Designing a minibinder for an archaeal cysteine-rich small domain-containing protein

The surface this binder covers is made mostly of loops and short strands. One part is a protruding loop carrying arginine, leucine and serine; the other is a patch of aromatic rings and cysteines. It belongs to a cysteine-rich small domain-containing protein from Archaea, and the sequence here may be a single domain.

Target sequence: MNVHVEEAVKYGKILGPNKDCSYYPCHFDGQDCTWCFCPFFPCKDNVTGGRLTKGRLSGDLVWSCENCSWIHKPEVASFVLRKMLGVIGKSEPTHSQLLGIREEVLKAYPP

Starting binder, 80 residues: QYLKRLKKIKKLAEKEFKKNENNKRVKRAKKIVEFLLARKISDEALDQLLQIVDQFKPGDKHSLHKLESFARSYGYKDLQ

Structure prediction before any mutation:
């Protein structure tokens, strides 16, 4: 679990914009950065803006979330944290469990 | 599987690193990739690392920053 997620879990709230990051804003001004590396990667679902792109070095198709702004919306990010708090306290969630959470969040907050 | 992804990341990184071995950004990227691959990270994290490495350009400061940010999220603190 990355250090940004650990901090959000510890204080029970999303981290908000990371203005100390020289890459900020990578999606939009005011974005939440708790899920900078999306916990659902690779979701392989283009409904939130992800897509297969051609890898520069390999030429193979690789999943990219560059155009996914959905998870960085504060209301979405906050709901994701709420769901994550329900599963983190026992053991590391599986990717299948994480995709299940993603479906719950999509239902509540369609892109 | 994990070993297949690991092998592909090493192959792509070595190709790019050897091509530009004297470039400052390439040297830093090499250190970061070595740090990440020395750790046990999930299959999904390896897929994300593969995507980041596959998009890396020595002349693009933003591609290095993405690799640095990923490494930082796993405890990398040596940014030279």
């Amino acid at each position: 679990m990355n250090v940004h997620v650990e901090e959000a879990v510890k204080y029970g709230k999303i981290l908000g914009p990371n203005k100390d990051c020289s890459y900020y804003p990578c999606h939009f001004d005011g974005q939440d950065c708790t899920w900078c590396f999306c916990p659902f990667f690779p979701c392989k679902d283009n409904v939130t803006g992800g897509r297969l792109t051609k890898g520069r070095l390999s030429g193979d198709l690789v999943w990219s979330c560059e155009n996914c702004s959905w998870i960085h919306k504060p209301e979405v990010a906050s709901f994701v944290l709420r769901k994550m708090l329900g599963v983190i306290g026992k053991s590391e969630p599986t990717h299948s469990q994480l995709l299940g959470i993603r479906e719950e969040v999509l239902k509540a907050y369609p892109p | 599987q994990y070993l297949k992804r690991l092998k592909k990341i090493k192959k792509l990184a070595e190709k790019e690193f050897k091509k530009n071995e004297n470039n400052k950004r390439v040297k830093r990227a090499k250190k970061i990739v070595e740090f990440l691959l020395a750790r046990k990270i999930s299959d999904e994290a390896l897929d994300q690392l593969l995507q980041i490495v596959d998009q890396f350009k020595p002349g693009d400061k933003h591609s290095l920053h993405k690799l640095e940010s990923f490494a930082r999220s796993y405890g990398y603190k040596d940014l030279q």

All structures and binding outcomes described here are computed, and none has been measured.

At the start, binder helices 1 and 3 meet the target loop around R56, L57 and S58. Helix 3 also touches target F37 and F41, while helix 4 lies against target F37 and Y23. Each mutant is made from the best design so far and compared with it, and replacements are carried forward only where stated. Below, residues belong to the binder unless marked as the target's.

1. What do Q51R and I52H, both in helix 3, do? Prediction: the mutant is expected to be a far weaker binder. Q51 rests on target V62 and I52 grazes target F37, but the mutant cannot be placed reliably on the target. Added charge and polarity may suit these hydrophobic partners poorly, though neither replacement can be blamed alone.

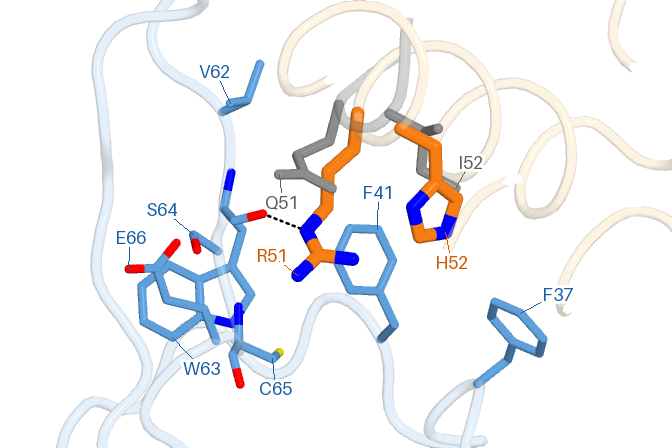
Q51R and I52H near target F37, F41 and V62, with old side chains gray, new ones orange and target residues blue. The close-ups each come from a single predicted structure, whose polar contacts are dashed; some don't hold up in repeat predictions, and the text doesn't count them.

2. How does K4R in helix 1 fare? Prediction: it is expected to be neutral. Neither lysine nor arginine keeps a lasting contact with the target, and the positive charge is preserved.

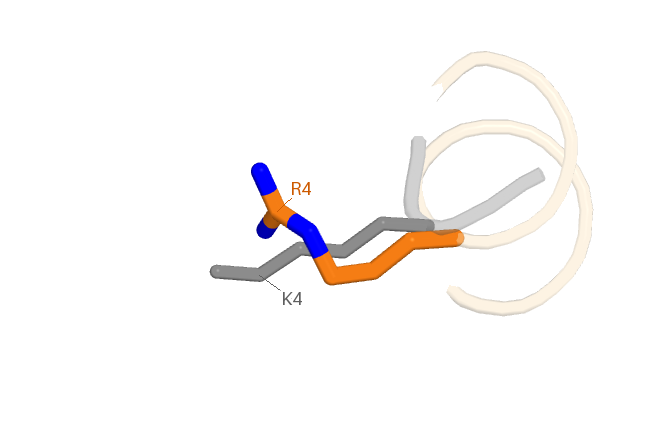
K4R, with no target residue close enough to draw.

3. What follows from E16T in helix 1 and P58Q in the loop after helix 3? Prediction: modelled affinity falls sharply. E16 forms a salt bridge with target R56 and touches target L57, while P58 only brushes target R56. The mutant has no dependable binding geometry. Threonine cannot supply the salt bridge, and losing proline may loosen the loop.

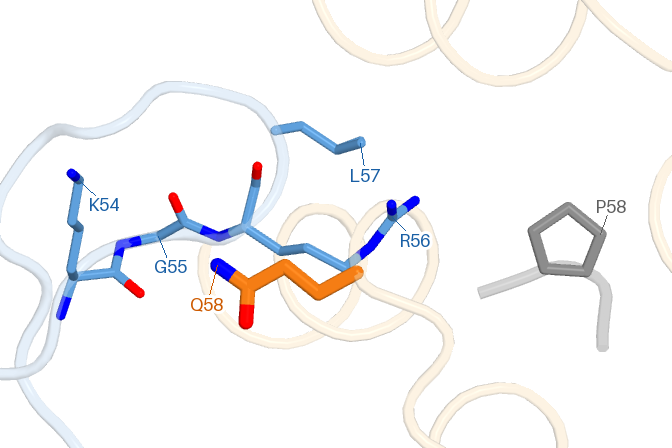
P58Q laid onto the earlier design's pose, beside target R56 and L57.

4. What about K61P and K66H in helix 4? Prediction: the pair is expected to be beneficial, and both are carried forward. K61 has no stable partner, whereas P61 rests on target Y23. K66 skims target F37, whereas H66 sits against target F37 and F41, where a flat, largely neutral ring plausibly fits better. Elsewhere, I52 reaches target F41 and E44 gains a hydrogen bond to target H95.

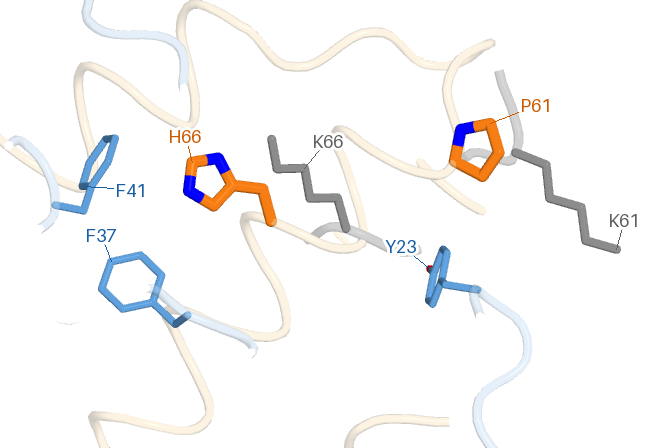
K66H and K61P with target Y23, F37 and F41.

5. How do L12I in helix 1 and S69W in helix 4 affect binding? Prediction: the mutant scores far below the best design so far. L12 lies against target L57 and S58, and S69 against target C36 and F37; afterwards, no convincing complex emerges. Tryptophan may be too bulky for the serine's space, but the differently branched isoleucine could also matter.

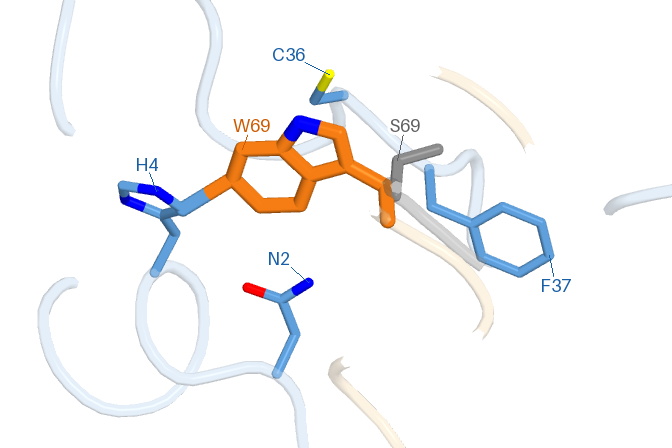
S69W among target N2, H4, C36 and F37.

6. What does K57D do in the loop after helix 3? Prediction: computed affinity rises, and D57 is kept. Both side chains lie against target R56, so exchanging a positive charge for a negative one probably relieves repulsion. Nearby, D54 gains a backbone hydrogen bond with target L57, although it also approaches the like-charged target D60.

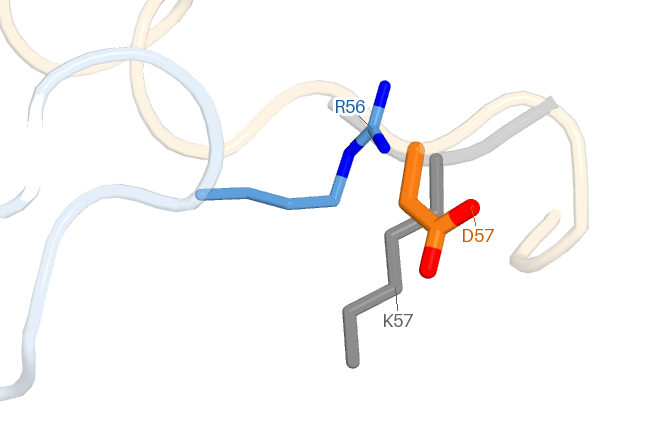
K57D beside target R56.

7. What happens when P61K restores the original lysine? Prediction: the reversal is expected to be neutral, so P61 stays. Proline by now only grazes target Y23, while lysine lies against it, and D57 gains a salt bridge with target R56. Since proline seems dispensable, K66H is the likelier source of the gain in mutant 4.

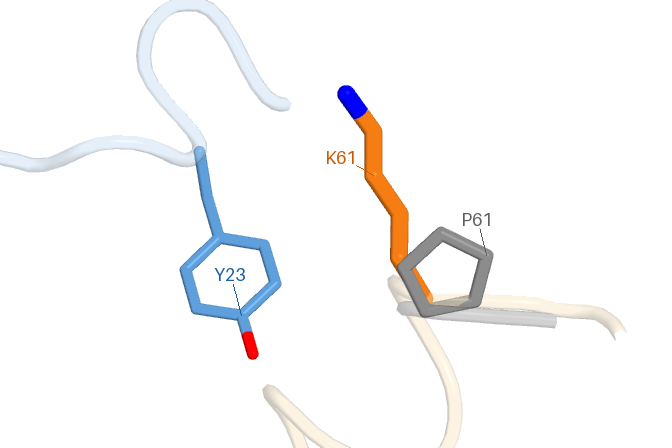
P61K beside target Y23.

8. How do E16S in helix 1 and L64F in helix 4 fare together? Prediction: they are expected to be strongly deleterious. S16 still touches target L57 but loses the glutamate's salt bridge to target R56, which pairs with D57 in this mutant. F64 makes fuller contact with target Y23 than leucine does, while E68 loses its hydrogen bond and packing with that tyrosine.

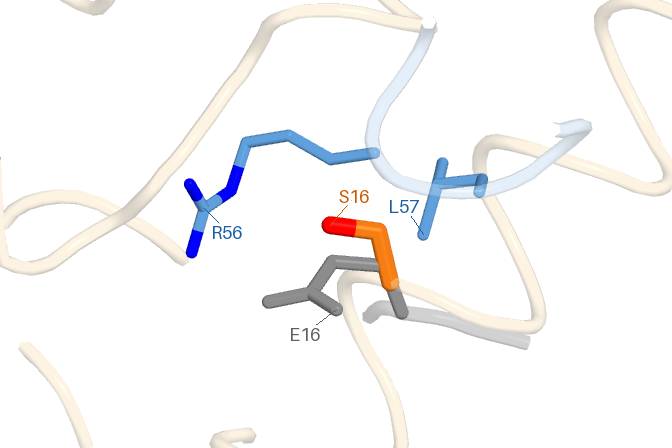
E16S with target R56 and L57.

9. What does L64F do alone? Prediction: modelled affinity falls. Like leucine, the phenylalanine only brushes target Y23, and E68 again loses its hold there, so the larger ring may disturb that arrangement. The drop is smaller than in mutant 8, suggesting that losing the E16 salt bridge carries its own cost.

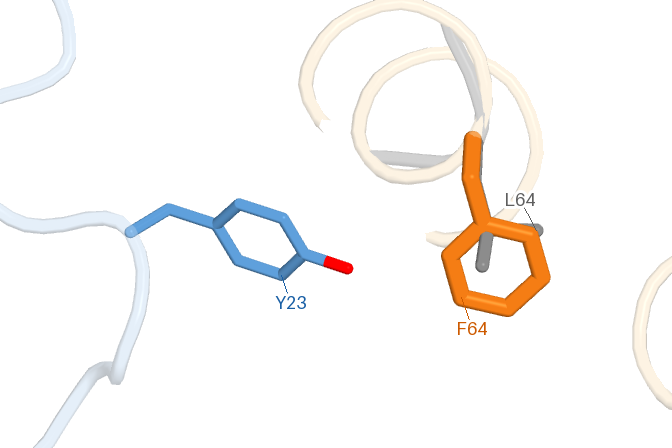
L64F beside target Y23.

10. What is the effect of P58K in the loop after helix 3? Prediction: this is expected to be a much weaker binder. Proline hardly touches target R56, yet the mutant has no reliable docked position. The rigid ring may shape the loop that presents F56 and D57, which would also fit mutant 3. Lysine may additionally repel the target arginine.

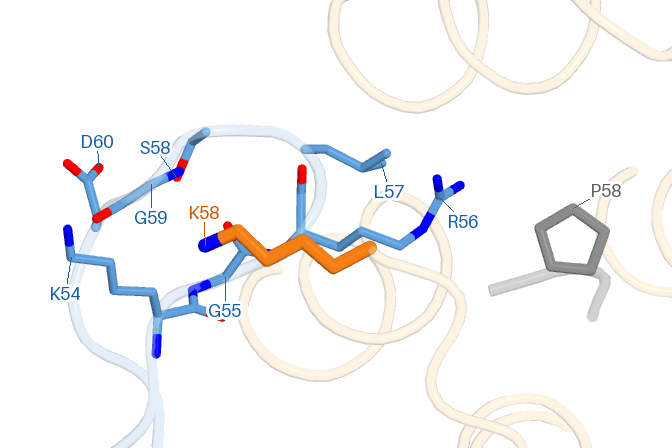
P58K laid onto the earlier design's pose, along target K54 to D60.

11. How does E44H in helix 3 fare? Prediction: it scores above the best design so far and is carried forward. Glutamate touches target H95 and hydrogen-bonds to its backbone. Histidine keeps the packing but bonds to the side chain instead. The two rings may make a better matched pair, as each can donate or accept a hydrogen bond.

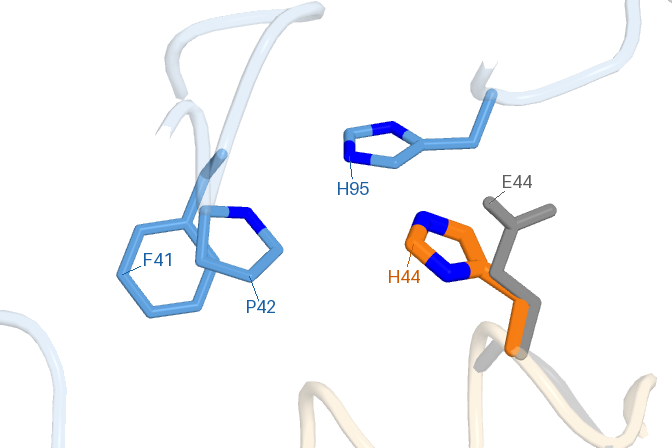
E44H with target H95, F41 and P42.

12. What comes of V33A in helix 2 with H62K in helix 4? Prediction: the mutant is expected to be a weaker binder. Position 33 has no lasting target contact in either form. H62 touches target C26, whereas K62 lies on target Y23, and H44 loses its contacts with target H95. The binder may be shifting, but this pair does not reveal which replacement is responsible.

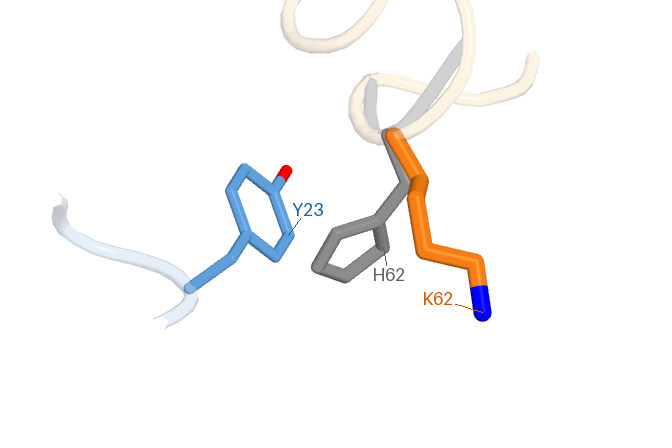
H62K near target Y23, with the old binder laid onto the new pose.

13. What do L12K in helix 1 and V53L in helix 3 do? Prediction: computed affinity falls. L12 covers target L57 and S58; K12 keeps only the former, adding a hydrogen bond to its backbone. Position 53 skims target L57 either way. K8 loses its salt bridge with target D60, perhaps disturbed by the new lysine nearby, although V53L may contribute.

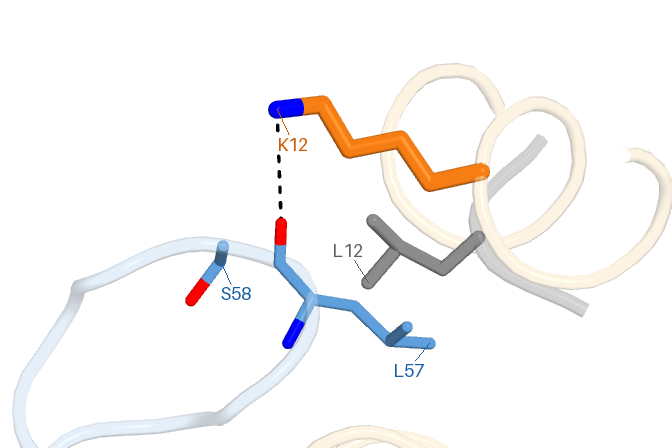
L12K with target L57 and S58.

14. How about D47S in helix 3 and Y74Q in helix 4? Prediction: the mutant is expected to be a stronger binder, and both replacements are kept. One removes a negative charge and the other an aromatic ring. Neither position holds a steady contact with the target before or after, so the contacts do not explain the gain.

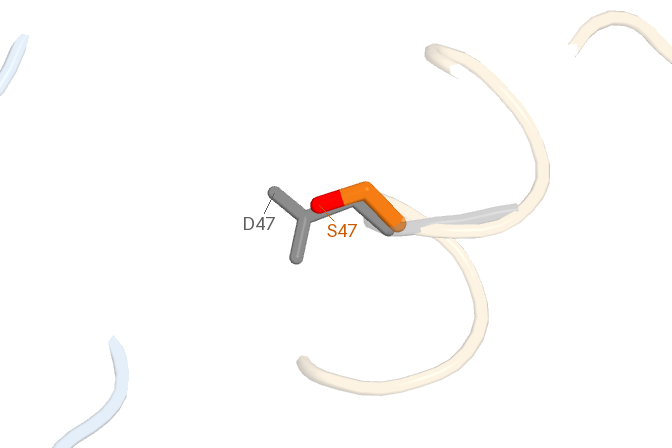
D47S, with no target residue close enough to draw.

15. What follows from S63D and S69A in helix 4? Prediction: the pair is expected to be deleterious. Position 63 stays without a regular partner, and A69 touches target C36 and F37 as serine does. Elsewhere, I52 loses target F37, and binder D60 approaches the like-charged target E66. These indirect changes may account for the loss, which cannot be assigned to either replacement.

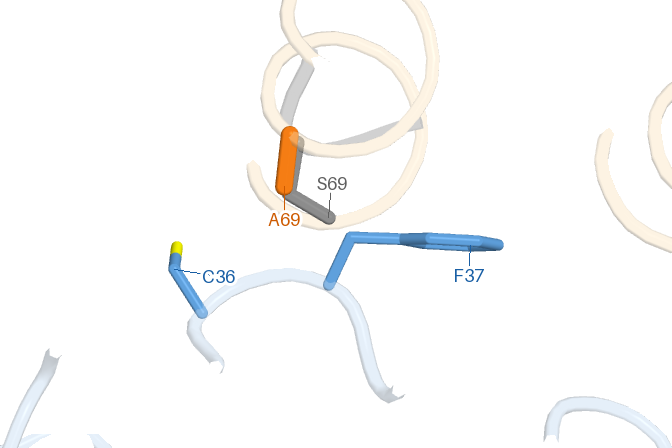
S69A against target C36 and F37.

16. What is the effect of F17L in helix 1 and R72Q in helix 4? Prediction: modelled affinity falls steeply. Position 17 has no persistent target contact, and Q72 gives up only faint ones with target M1, N2 and C36. However, K8 loses target D60, and L12 loses target L57 and S58. F17 might help hold helix 1 in place, but its role is not isolated.

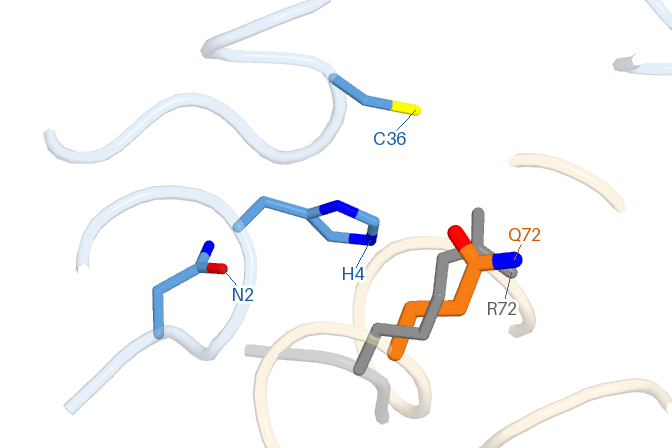
R72Q near target N2, H4 and C36.

17. How does Q51M in helix 3 fare? Prediction: it scores below the best design so far. Methionine keeps the glutamine's packing against target F41 and V62 but cannot reproduce its hydrogen bond to the backbone of target W63. H44 also leaves target H95, and Q48 loses its bond to the backbone of target F41. Hydrophobic contact alone seems insufficient here.

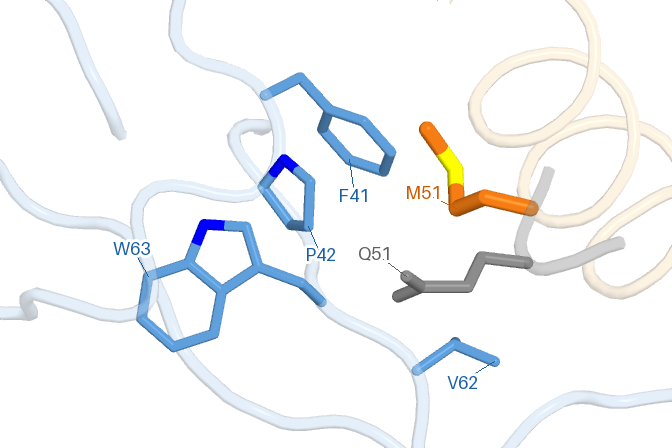
Q51M among target F41, P42, V62 and W63.

18. What does H62K in helix 4 do by itself? Prediction: it is expected to be deleterious. H62 now has no steady partner, while K62 reaches target Y23. As in mutant 12, H44 parts from target H95 and Q48 loses its bond to the backbone of target F41. The repeated pattern suggests that lysine gains a local contact by shifting the binder away from more useful ones.

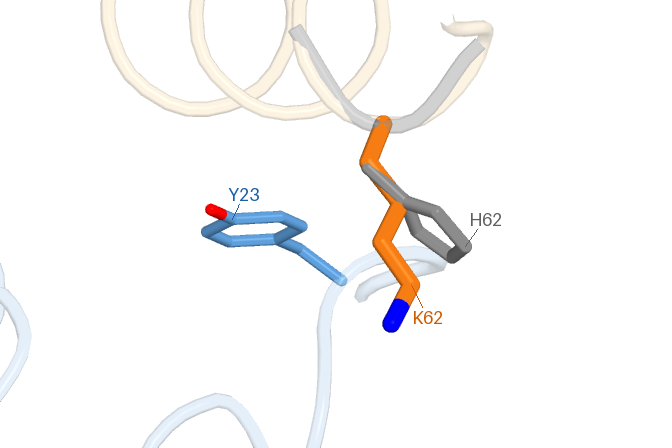
H62K beside target Y23, with the old binder overlaid on the new pose.

19. What do D54Q in helix 3 and H66Q in helix 4 do? Prediction: computed affinity falls. Q54 keeps the main-chain bonds with target R56 and L57 and trades a like-charge approach to target D60 for a hydrogen bond. However, it loses the aspartate's side-chain bonds to the backbone of target L57 and S58. Q66 merely brushes target F37 and F41, where histidine packs. Either loss could explain the result.

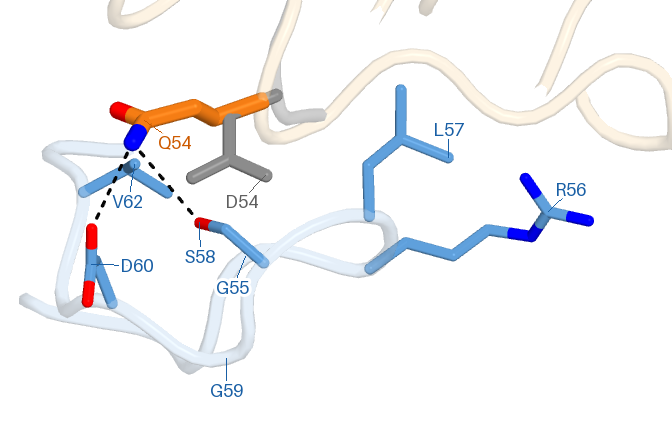
D54Q with target G55 to D60 and V62.

The best design overall is mutant 14, carrying E44H, D47S, K57D, K61P, K66H and Y74Q. It is predicted to be a far stronger binder than the start, and its interface is modelled with confidence.

Final sequence: QYLKRLKKIKKLAEKEFKKNENNKRVKRAKKIVEFLLARKISDHALSQLLQIVDQFDPGDPHSLHHLESFARSQGYKDLQ

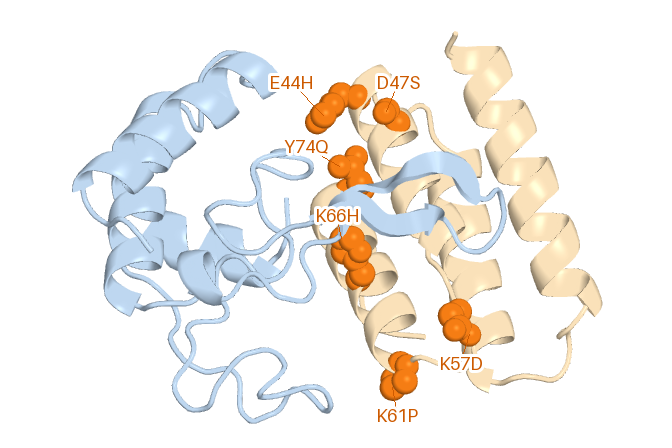
The final complex, with the target pale blue, the binder pale orange and side chains that differ from the start as orange spheres.

What does this target want from a binder? At its protruding loop, the predictions favor acidic side chains at binder positions 16 and 57 to pair with target R56. The favored design also has a short aspartate at 54 bonding to the target backbone, leucine at 12 against target L57 and S58, lysine at 8 facing target D60, and proline at 58, probably to hold the binder's own loop in shape.

Around target F37 and F41, the predictions favor histidine at 66, alongside hydrophobic I52 and F70 and a small serine at 69. Glutamines at 48 and 51 combine packing with hydrogen bonds to the target backbone. At the edges, histidine at 44 suits target H95, and E68 bonds to target Y23.

The predictions argue against lysine at 57, 58 or 62, methionine at 51 and phenylalanine at 64. Removing the acid at 16, replacing L12 and adding bulk at 69 also look unfavorable, though that evidence comes from paired replacements. They favor preserving the whole network of contacts over adding one that displaces others.